Substitutions in a minibinder against a CMP/dCMP-type deaminase domain-containing protein

The target is a CMP/dCMP-type deaminase domain-containing protein from Actinomycetes.

Target sequence: MSDLEHLSLAVELAYRCPPSASAFSVGAVLARPDGPVLARGFSRGEQPQDHAEEVALRHAPGDLDGVTVYSSLEPCGRRASRPRTCAELIVAAGIRRVVYAWEEPSLFVEGRGAEVLRAAGVEVLVVDSLAARARAANAHLLTD

Starting binder sequence: QRRRSGFSRAERRRIRQRILRNLIARLRRLIARGASEAKIELAIEQIIAAVLGEAHPRDLPDV

Folding the sequences together gives this model.
């Protein structure tokens, strides 16, 4: 399964999130290049304040060498609800590559997740071709 | 934020306003159903933090 295929699966997981009046719906997948899905998660999937990436990491196997995180939205670089951001969790897990479909628009605070990841030496790629589909999971918040 | 996120300044302002309206509507419902003072204060703090740009509402405790 390619990067595009893994990211497409992460984007489709965003449509499974419990509804929210204020929070974005996000999906995440962990996989090695051309490998199977190792773990998955979506926003508010297990606990009310869950981010997709932390759910996926919670269910990840012990060996994450060579694993890429695929997320429909830029991992958070700022978070009030828990001690560590998703960008910090990804770094702490030893993950060195992240792919996402669209950048957080920084509606209220600067997102900066990609900056945190890059500063830690994590490769960050944006796959723009899936951005419209990823935003559509959040059309309820983004359009009238 | 960067133009590649796909939103102009005007679009971001409109989205912020929609989310704030949703949070205000939730506060009104909490008051109408007689929610605790602690829940009402938390809902108010969520709105203030969002307006001041101190936290995203998604990252504050849910009420």
């Amino acid at each position: 399964m390619s990067d595009l295929e893994h990211l497409s699966l992460a984007v489709e997981l965003a449509y499974r999130c419990p509804p929210s009046a204020s929070a974005f719906s996000v999906g995440a997948v962990l996989a090695r290049p051309d490998g199977p899905v190792l773990a998955r998660g979506f926003s508010r999937g297990e606990q009310p304040q869950d981010h997709a990436e932390e759910v996926a990491l919670r269910h990840a196997p012990g060996d994450l060498d060579g694993v890429t995180v695929y997320s429909s939205l830029e991992p958070c670089g700022r978070r009030a609800s828990r001690p560590r951001t998703c960008a910090e969790l990804i770094v702490a897990a030893g993950i060195r590559r992240v792919v996402y479909a669209w950048e957080e628009p920084s509606l209220f605070v600067e997102g900066r997740g990609a900056e945190v990841l890059r500063a830690a030496g994590v490769e960050v790629l944006v796959v723009d071709s899936l951005a419209a589909r990823a935003r559509a999971a959040n059309a309820h918040l983004l359009t009238d | 934020q960067r133009r590649r996120s796909g939103f102009s300044r005007a679009e971001r302002r409109r989205i912020r306003q929609r989310i704030l309206r949703n949070l205000i509507a939730r506060l009104r419902r909490l008051i109408a159903r007689g929610a605790s003072e602690a829940k009402i204060e938390l809902a108010i703090e969520q709105i203030i933090a969002a307006v001041l740009g101190e936290a995203h509402p998604r990252d504050l405790p849910d009420v």

All structures and binding effects described here come from computation, not measurement.

Trial 1. Binder loop residue A55 grazes target A80, F108 and V109. Does A55M improve predicted binding?

Result: No, it is roughly neutral. Methionine only brushes target F108 and V109, so its extra length apparently finds little to grip. The starting sequence remains the working design.

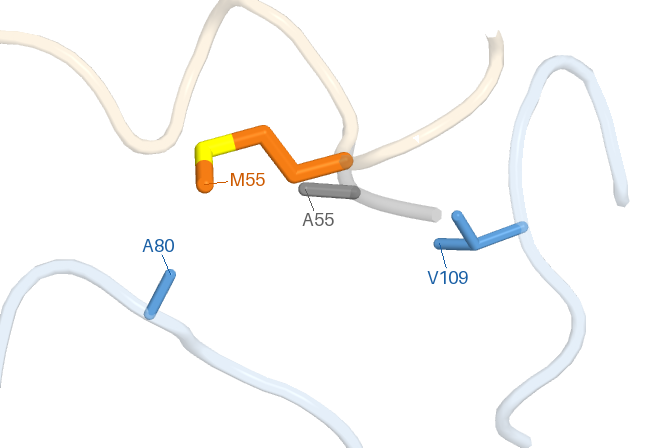
A55M near target A80 and V109, with the old side chain gray, the new one orange and target residues blue. Only one of the repeated predictions is pictured each time, with dashes for its possible hydrogen bonds; the description keeps to bonds found in a majority of the models.

Trial 2. A50, in the binder's second helix, rests against target F108. Is predicted binding diminished in the A50Q variant?

Result: No, it is about the same. Glutamine keeps that contact. Elsewhere, binder R18 gains a hydrogen bond to the target L141 backbone, while binder D59 loses one to target H51. A50 stays.

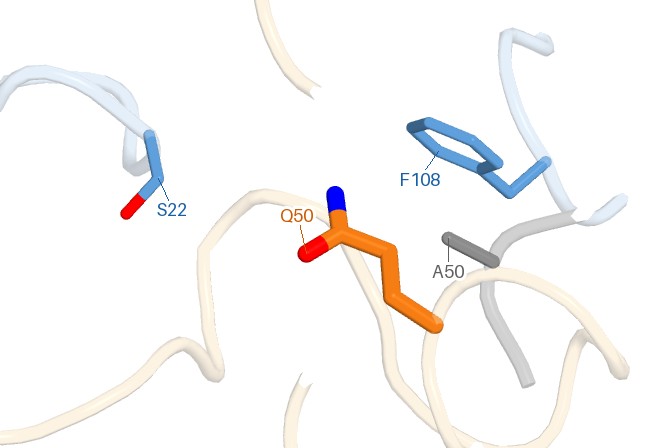
A50Q beside target S22 and F108.

Trial 3. Is A50W, which replaces the same alanine against target F108 with a large aromatic residue, a good or bad idea for binding?

Result: Neither; predicted binding holds steady. Tryptophan meets target F108 and binder P61 reaches target P48, but binder I19 and L20 lose F108, and I19 also loses target S22. The bulk seems merely to trade contacts, and is not kept.

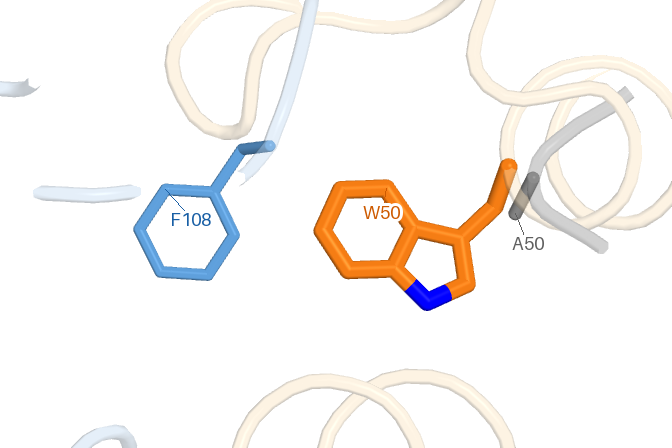
A50W beside target F108.

Trial 4. R18, in the binder's first helix, lies against target L141, forms a salt bridge with D144 and hydrogen-bonds to the T143 backbone. Is R18L predicted to strengthen or weaken binding?

Result: It is predicted to weaken it, so R18 stays. The variant cannot be placed reliably on the target. A likely reason is that a leucine side chain supplies neither the charge nor the hydrogen bonding of arginine.

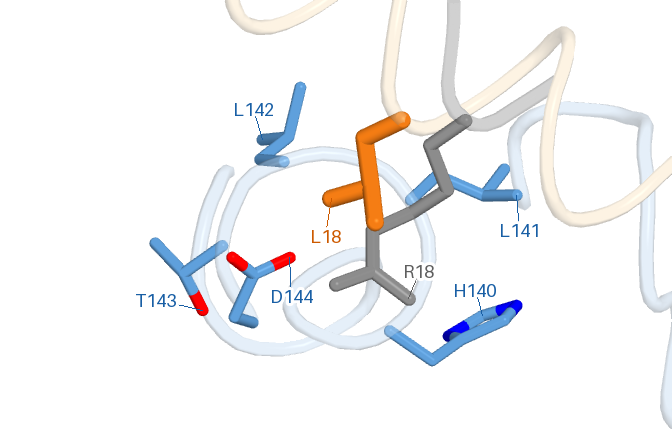
R18L with target H140, L141, L142, T143 and D144.

Trial 5. Binder I19, also in the first helix, sits against target S22 and F108. Does I19H improve predicted binding?

Result: No, it makes it worse, and I19 stays. The modelled placement is too uncertain to assign new contacts. A polar imidazole ring probably suits the nonpolar surface of target F108 less well than isoleucine does.

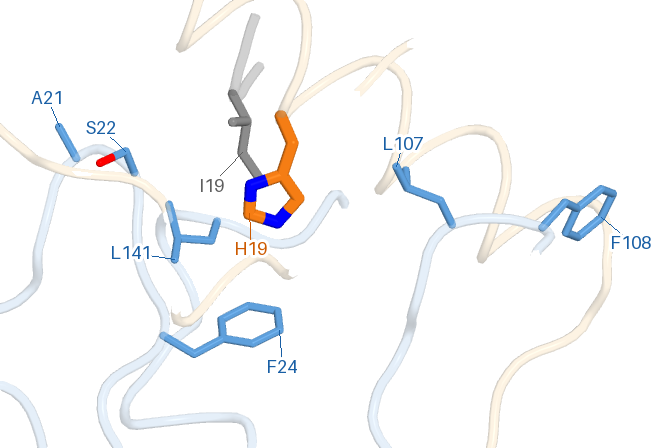
I19H among target A21, S22, F24, L107, F108 and L141.

Trial 6. S5, in the binder's N-terminal loop, contacts target E103 and P105. Is predicted binding diminished in the S5K variant?

Result: No, it is essentially unchanged. Lysine finds no lasting partner despite the acidic target E103, and the serine contacts appear dispensable. The substitution is not kept.

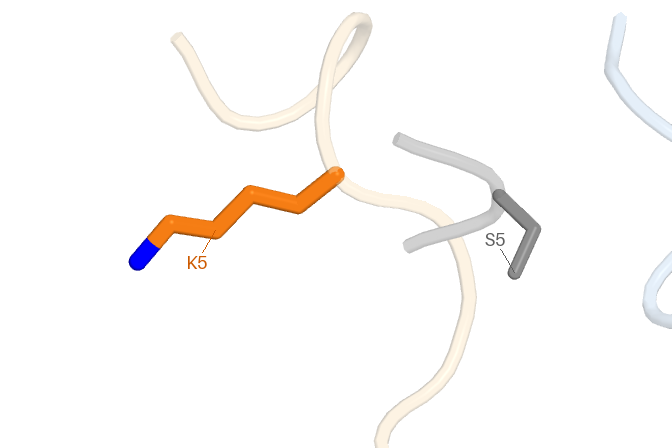
S5K, with the old binder laid onto the new pose and no target residue close enough to draw.

Trial 7. L60, in the binder's C-terminal loop, has no stable contact with the target. Is L60S a good or bad idea for binding?

Result: Neither; computed binding holds steady. Serine skims target S20, S22, A23, R44 and P48, probably too lightly to matter, and binder D59 loses its packing against target R79. L60 stays.

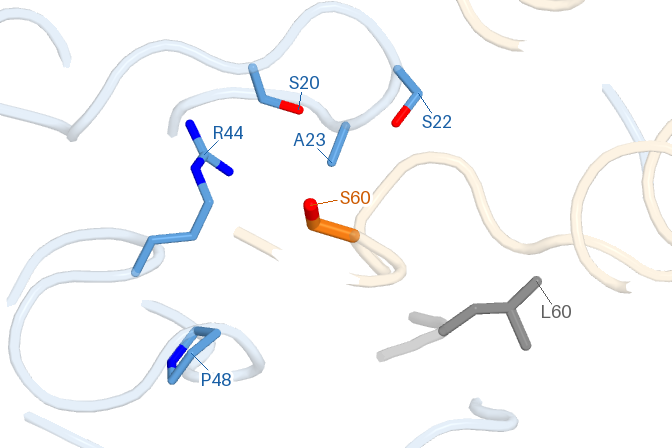
L60S near target S20, S22, A23, R44 and P48, with the old binder laid onto the new pose.

Trial 8. Binder loop residue R58 lightly touches target A23, F24, L73, C76 and E104. Is R58Q predicted to strengthen or weaken binding?

Result: It is predicted to strengthen it, and R58Q enters the working design. Glutamine itself only grazes target A23, F24, H51 and L73. Binder H56 now meets target F24 and binder R18 hydrogen-bonds to the target L141 backbone, although binder R16 loses target L107. A shorter, uncharged side chain may fit this partly nonpolar site more easily.

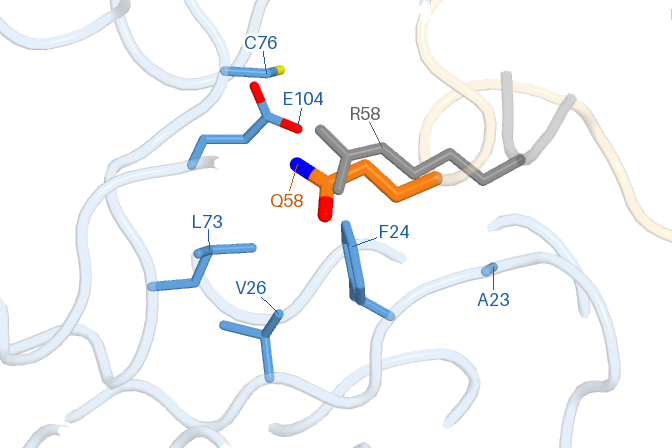
R58Q among target A23, F24, V26, L73, C76 and E104.

Trial 9. Binder loop residue E54 brushes target A80 and V109. Does E54L improve predicted binding?

Result: No, it is roughly neutral. Leucine only just reaches target V109, and binder R12 loses its packing against target P105. The added nonpolar surface seems to go unused, and E54 stays.

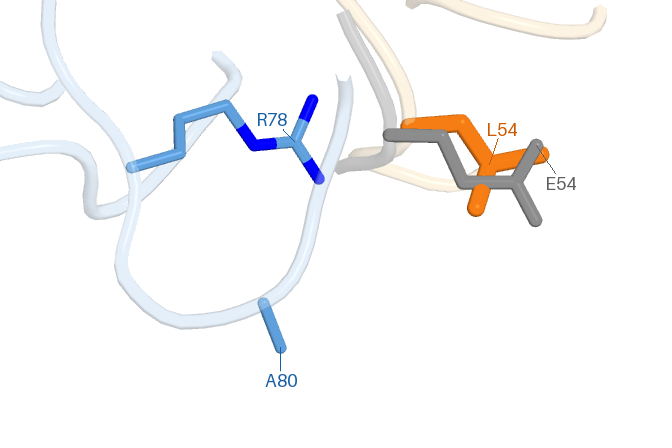
E54L near target R78 and A80.

Trial 10. Binder loop residue P61 leans on target Q49. Is predicted binding diminished in the P61G variant?

Result: No, it is enhanced, and P61G joins the working design. Glycine makes only glancing contacts, including with target Q49, but the binder shifts position. Binder I19 reaches target L141, and binder E54 gains a salt bridge with target R78 and a backbone hydrogen bond with F108. Binder H56 and P57 lose target F24 and F108, respectively. Removing the rigid proline ring plausibly lets the loop settle more favorably.

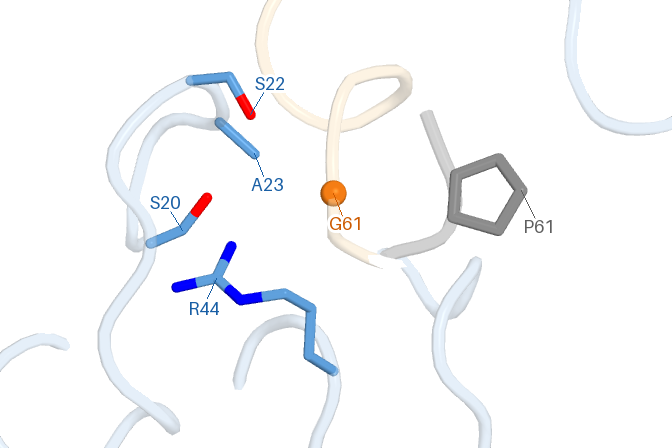
P61G near target S20, S22, A23 and R44, with the old binder laid onto the new pose.

Trial 11. L42, in the binder's second helix, grazes target Q49. Is L42V a good or bad idea for binding?

Result: Neither; predicted binding holds steady. Valine touches the same residue just as lightly, suggesting that size matters little at this edge of the interface. L42 stays.

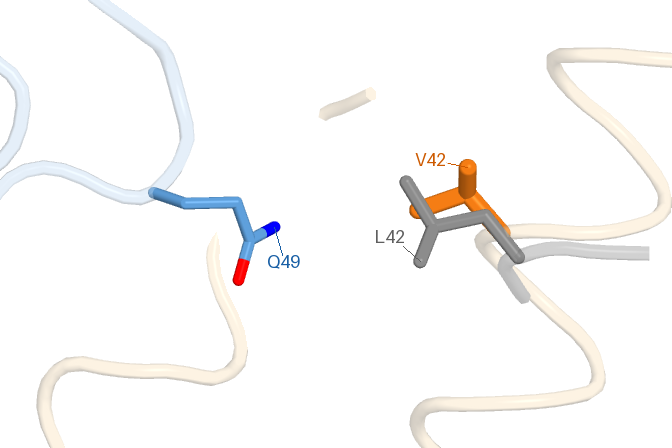
L42V beside target Q49.

Trial 12. Binder Q58 now nestles against target V26 and H51 and hydrogen-bonds to S43, E53 and the A52 backbone. Is Q58K predicted to strengthen or weaken binding?

Result: It is predicted to weaken it, so Q58 stays. Lysine contacts target V26, H51 and L73 and forms a salt bridge with E53, but lacks glutamine's hydrogen bonds to S43 and A52. Binder R18, H56 and P57 gain packing, while binder I19 and E54 lose the contacts gained with P61G. Since arginine also trails glutamine, this pocket seems to prefer a neutral amide, which both donates and accepts hydrogen bonds, to a positive charge.

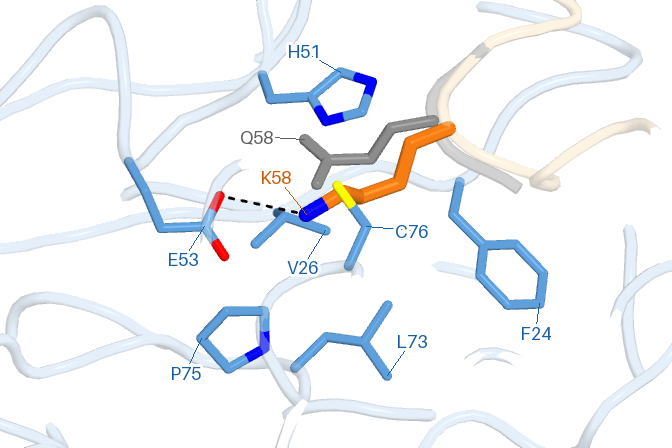
Q58K among target F24, V26, H51, E53, L73, P75 and C76.

Trial 13. Binder L60 now rests on target S22, A23 and F108, with its backbone hydrogen-bonded to S22. Does L60F improve predicted binding?

Result: Yes, and L60F is carried forward. Phenylalanine keeps the same partners, and its broad ring may cover them better, particularly the aromatic F108. Binder G61 gains a backbone hydrogen bond to target Q49, and binder R18 replaces I19 against target L141. Binder L20 and A55 lose interactions with target F108, so the gain is hard to assign to one contact.

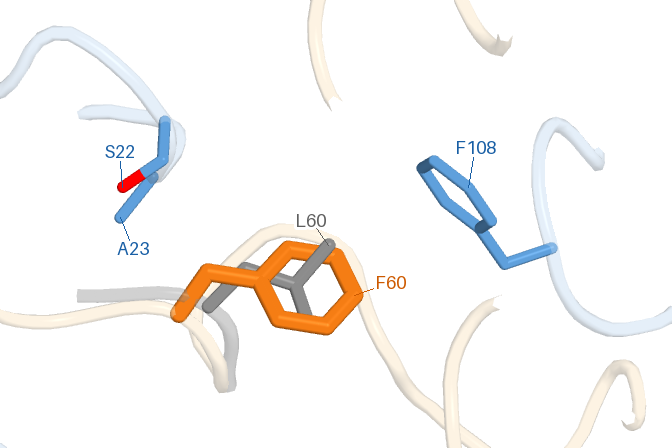
L60F against target S22, A23 and F108.

Trial 14. Binder E54 forms a salt bridge with target R78 and a backbone hydrogen bond with A80. Is predicted binding diminished in the E54K variant?

Result: No, it is about the same. The salt bridge goes, but the lysine backbone bonds to target A80 and F108. Binder L20 regains target F108 and binder Q58 bonds to target E53, while binder R26 loses a bond to target S22. Either the salt bridge adds little or the gains offset it. E54 stays.

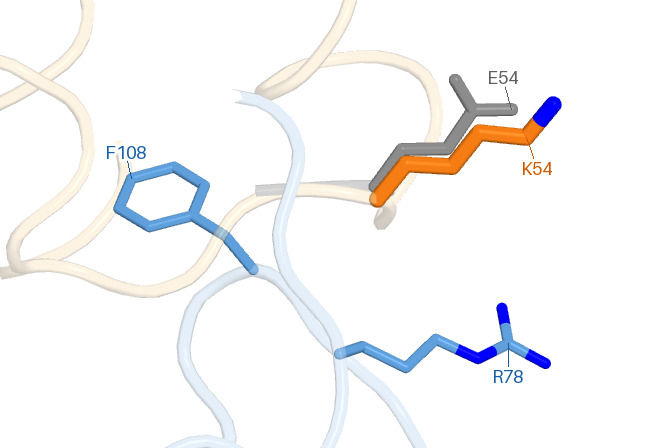
E54K near target R78 and F108.

Trial 15. Binder S5 now contacts target W102 and P105 and hydrogen-bonds to the E103 and E104 backbones. Is S5G a good or bad idea for binding?

Result: A good idea; predicted affinity rises, and S5G is kept. The glycine backbone hydrogen-bonds to target W102 and R135. Binder R12 bonds to the target P105 backbone and binder L20 meets target F108, while binder F7 and P57 lose target W102 and E104, respectively. Lysine earlier brought no gain here, so the benefit may come from glycine's backbone freedom more than from removing serine.

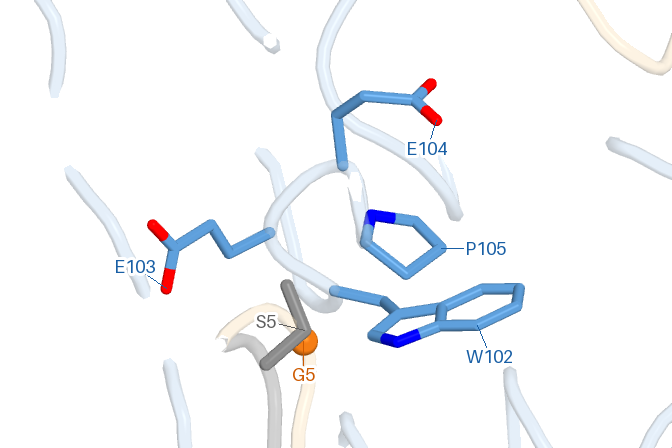
S5G beside target W102, E103, E104 and P105.

Trial 16. A10, in the binder's first helix, makes no lasting target contact. Is A10E predicted to strengthen or weaken binding?

Result: Neither; predicted binding stays about the same, probably because glutamate also finds no partner. Binder G61 loses its hydrogen bond to target Q49 at no evident cost. A10 stays.

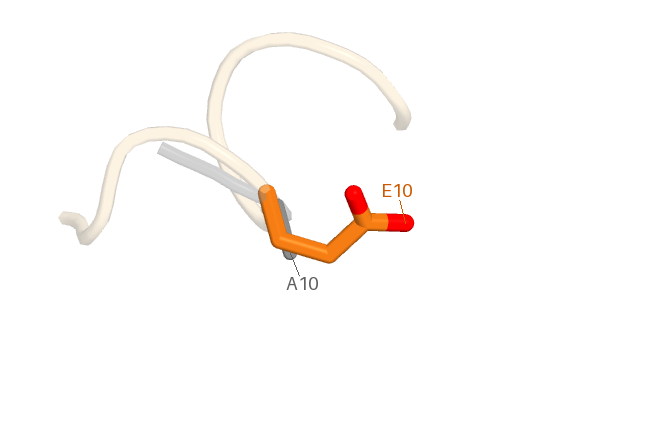
A10E, with no target residue close enough to draw.

Trial 17. The neighboring binder residue, E11, also has no steady hold on the target. Does E11Q improve predicted binding?

Result: No, it is roughly neutral. Glutamine does not engage the target either, so the charge here seems unimportant. E11 stays.

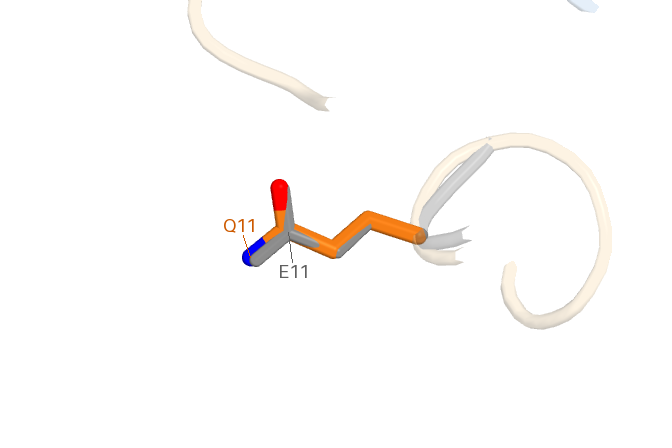
E11Q, with no target residue near enough to show.

Trial 18. Binder L42 still only brushes target Q49. Is predicted binding diminished in the L42H variant?

Result: No, it is little changed. Histidine packs against and hydrogen-bonds to target Q49, and binder H56 meets target R79. However, binder G61 loses its own bond to Q49, so the changes may cancel. L42 stays.

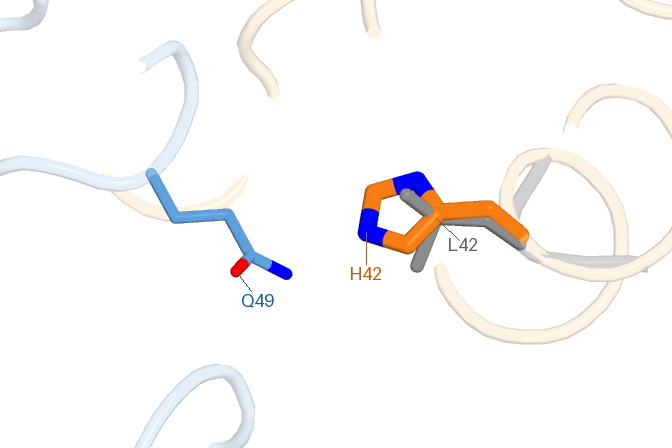
L42H beside target Q49.

The best design overall carries S5G/R58Q/L60F/P61G. It is predicted to bind far better than the starting design, and its interface is modelled with confidence.

Final binder sequence: QRRRGGFSRAERRRIRQRILRNLIARLRRLIARGASEAKIELAIEQIIAAVLGEAHPQDFGDV

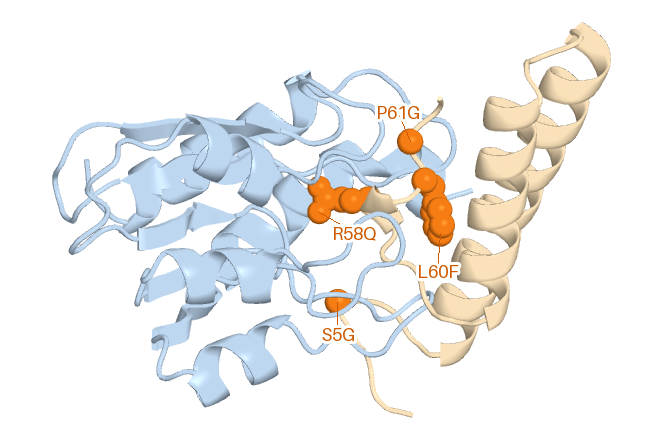
The whole final complex, with the target pale blue, the binder pale orange and side chains that differ from the start as orange spheres.

The predictions favor a binder that surrounds target F108 with nonpolar side chains, here I19, L20, A50 and an aromatic F60. Binder F7 and I15 extend the packing to target L142, though neither is tested by substitution. At binder position 18 the predictions favor arginine, which pairs with target D144 and hydrogen-bonds to the nearby backbone.

In the binder's loops, they favor a neutral glutamine at 58, lying against target V26 and H51 and bonding to S43 and the A52 backbone. Its untested neighbors H56, P57 and D59 add contacts around target F24, H51 and R79. Glycine is favored at binder positions 5 and 61, where the backbone itself makes the hydrogen bonds.

The binder substitutions to avoid, according to the predictions, are leucine at 18, histidine at 19 and a long positive side chain at 58. Extra bulk at 50 or 55, and the substitutions tried at 10, 11, 42 and 54, bring no predicted gain.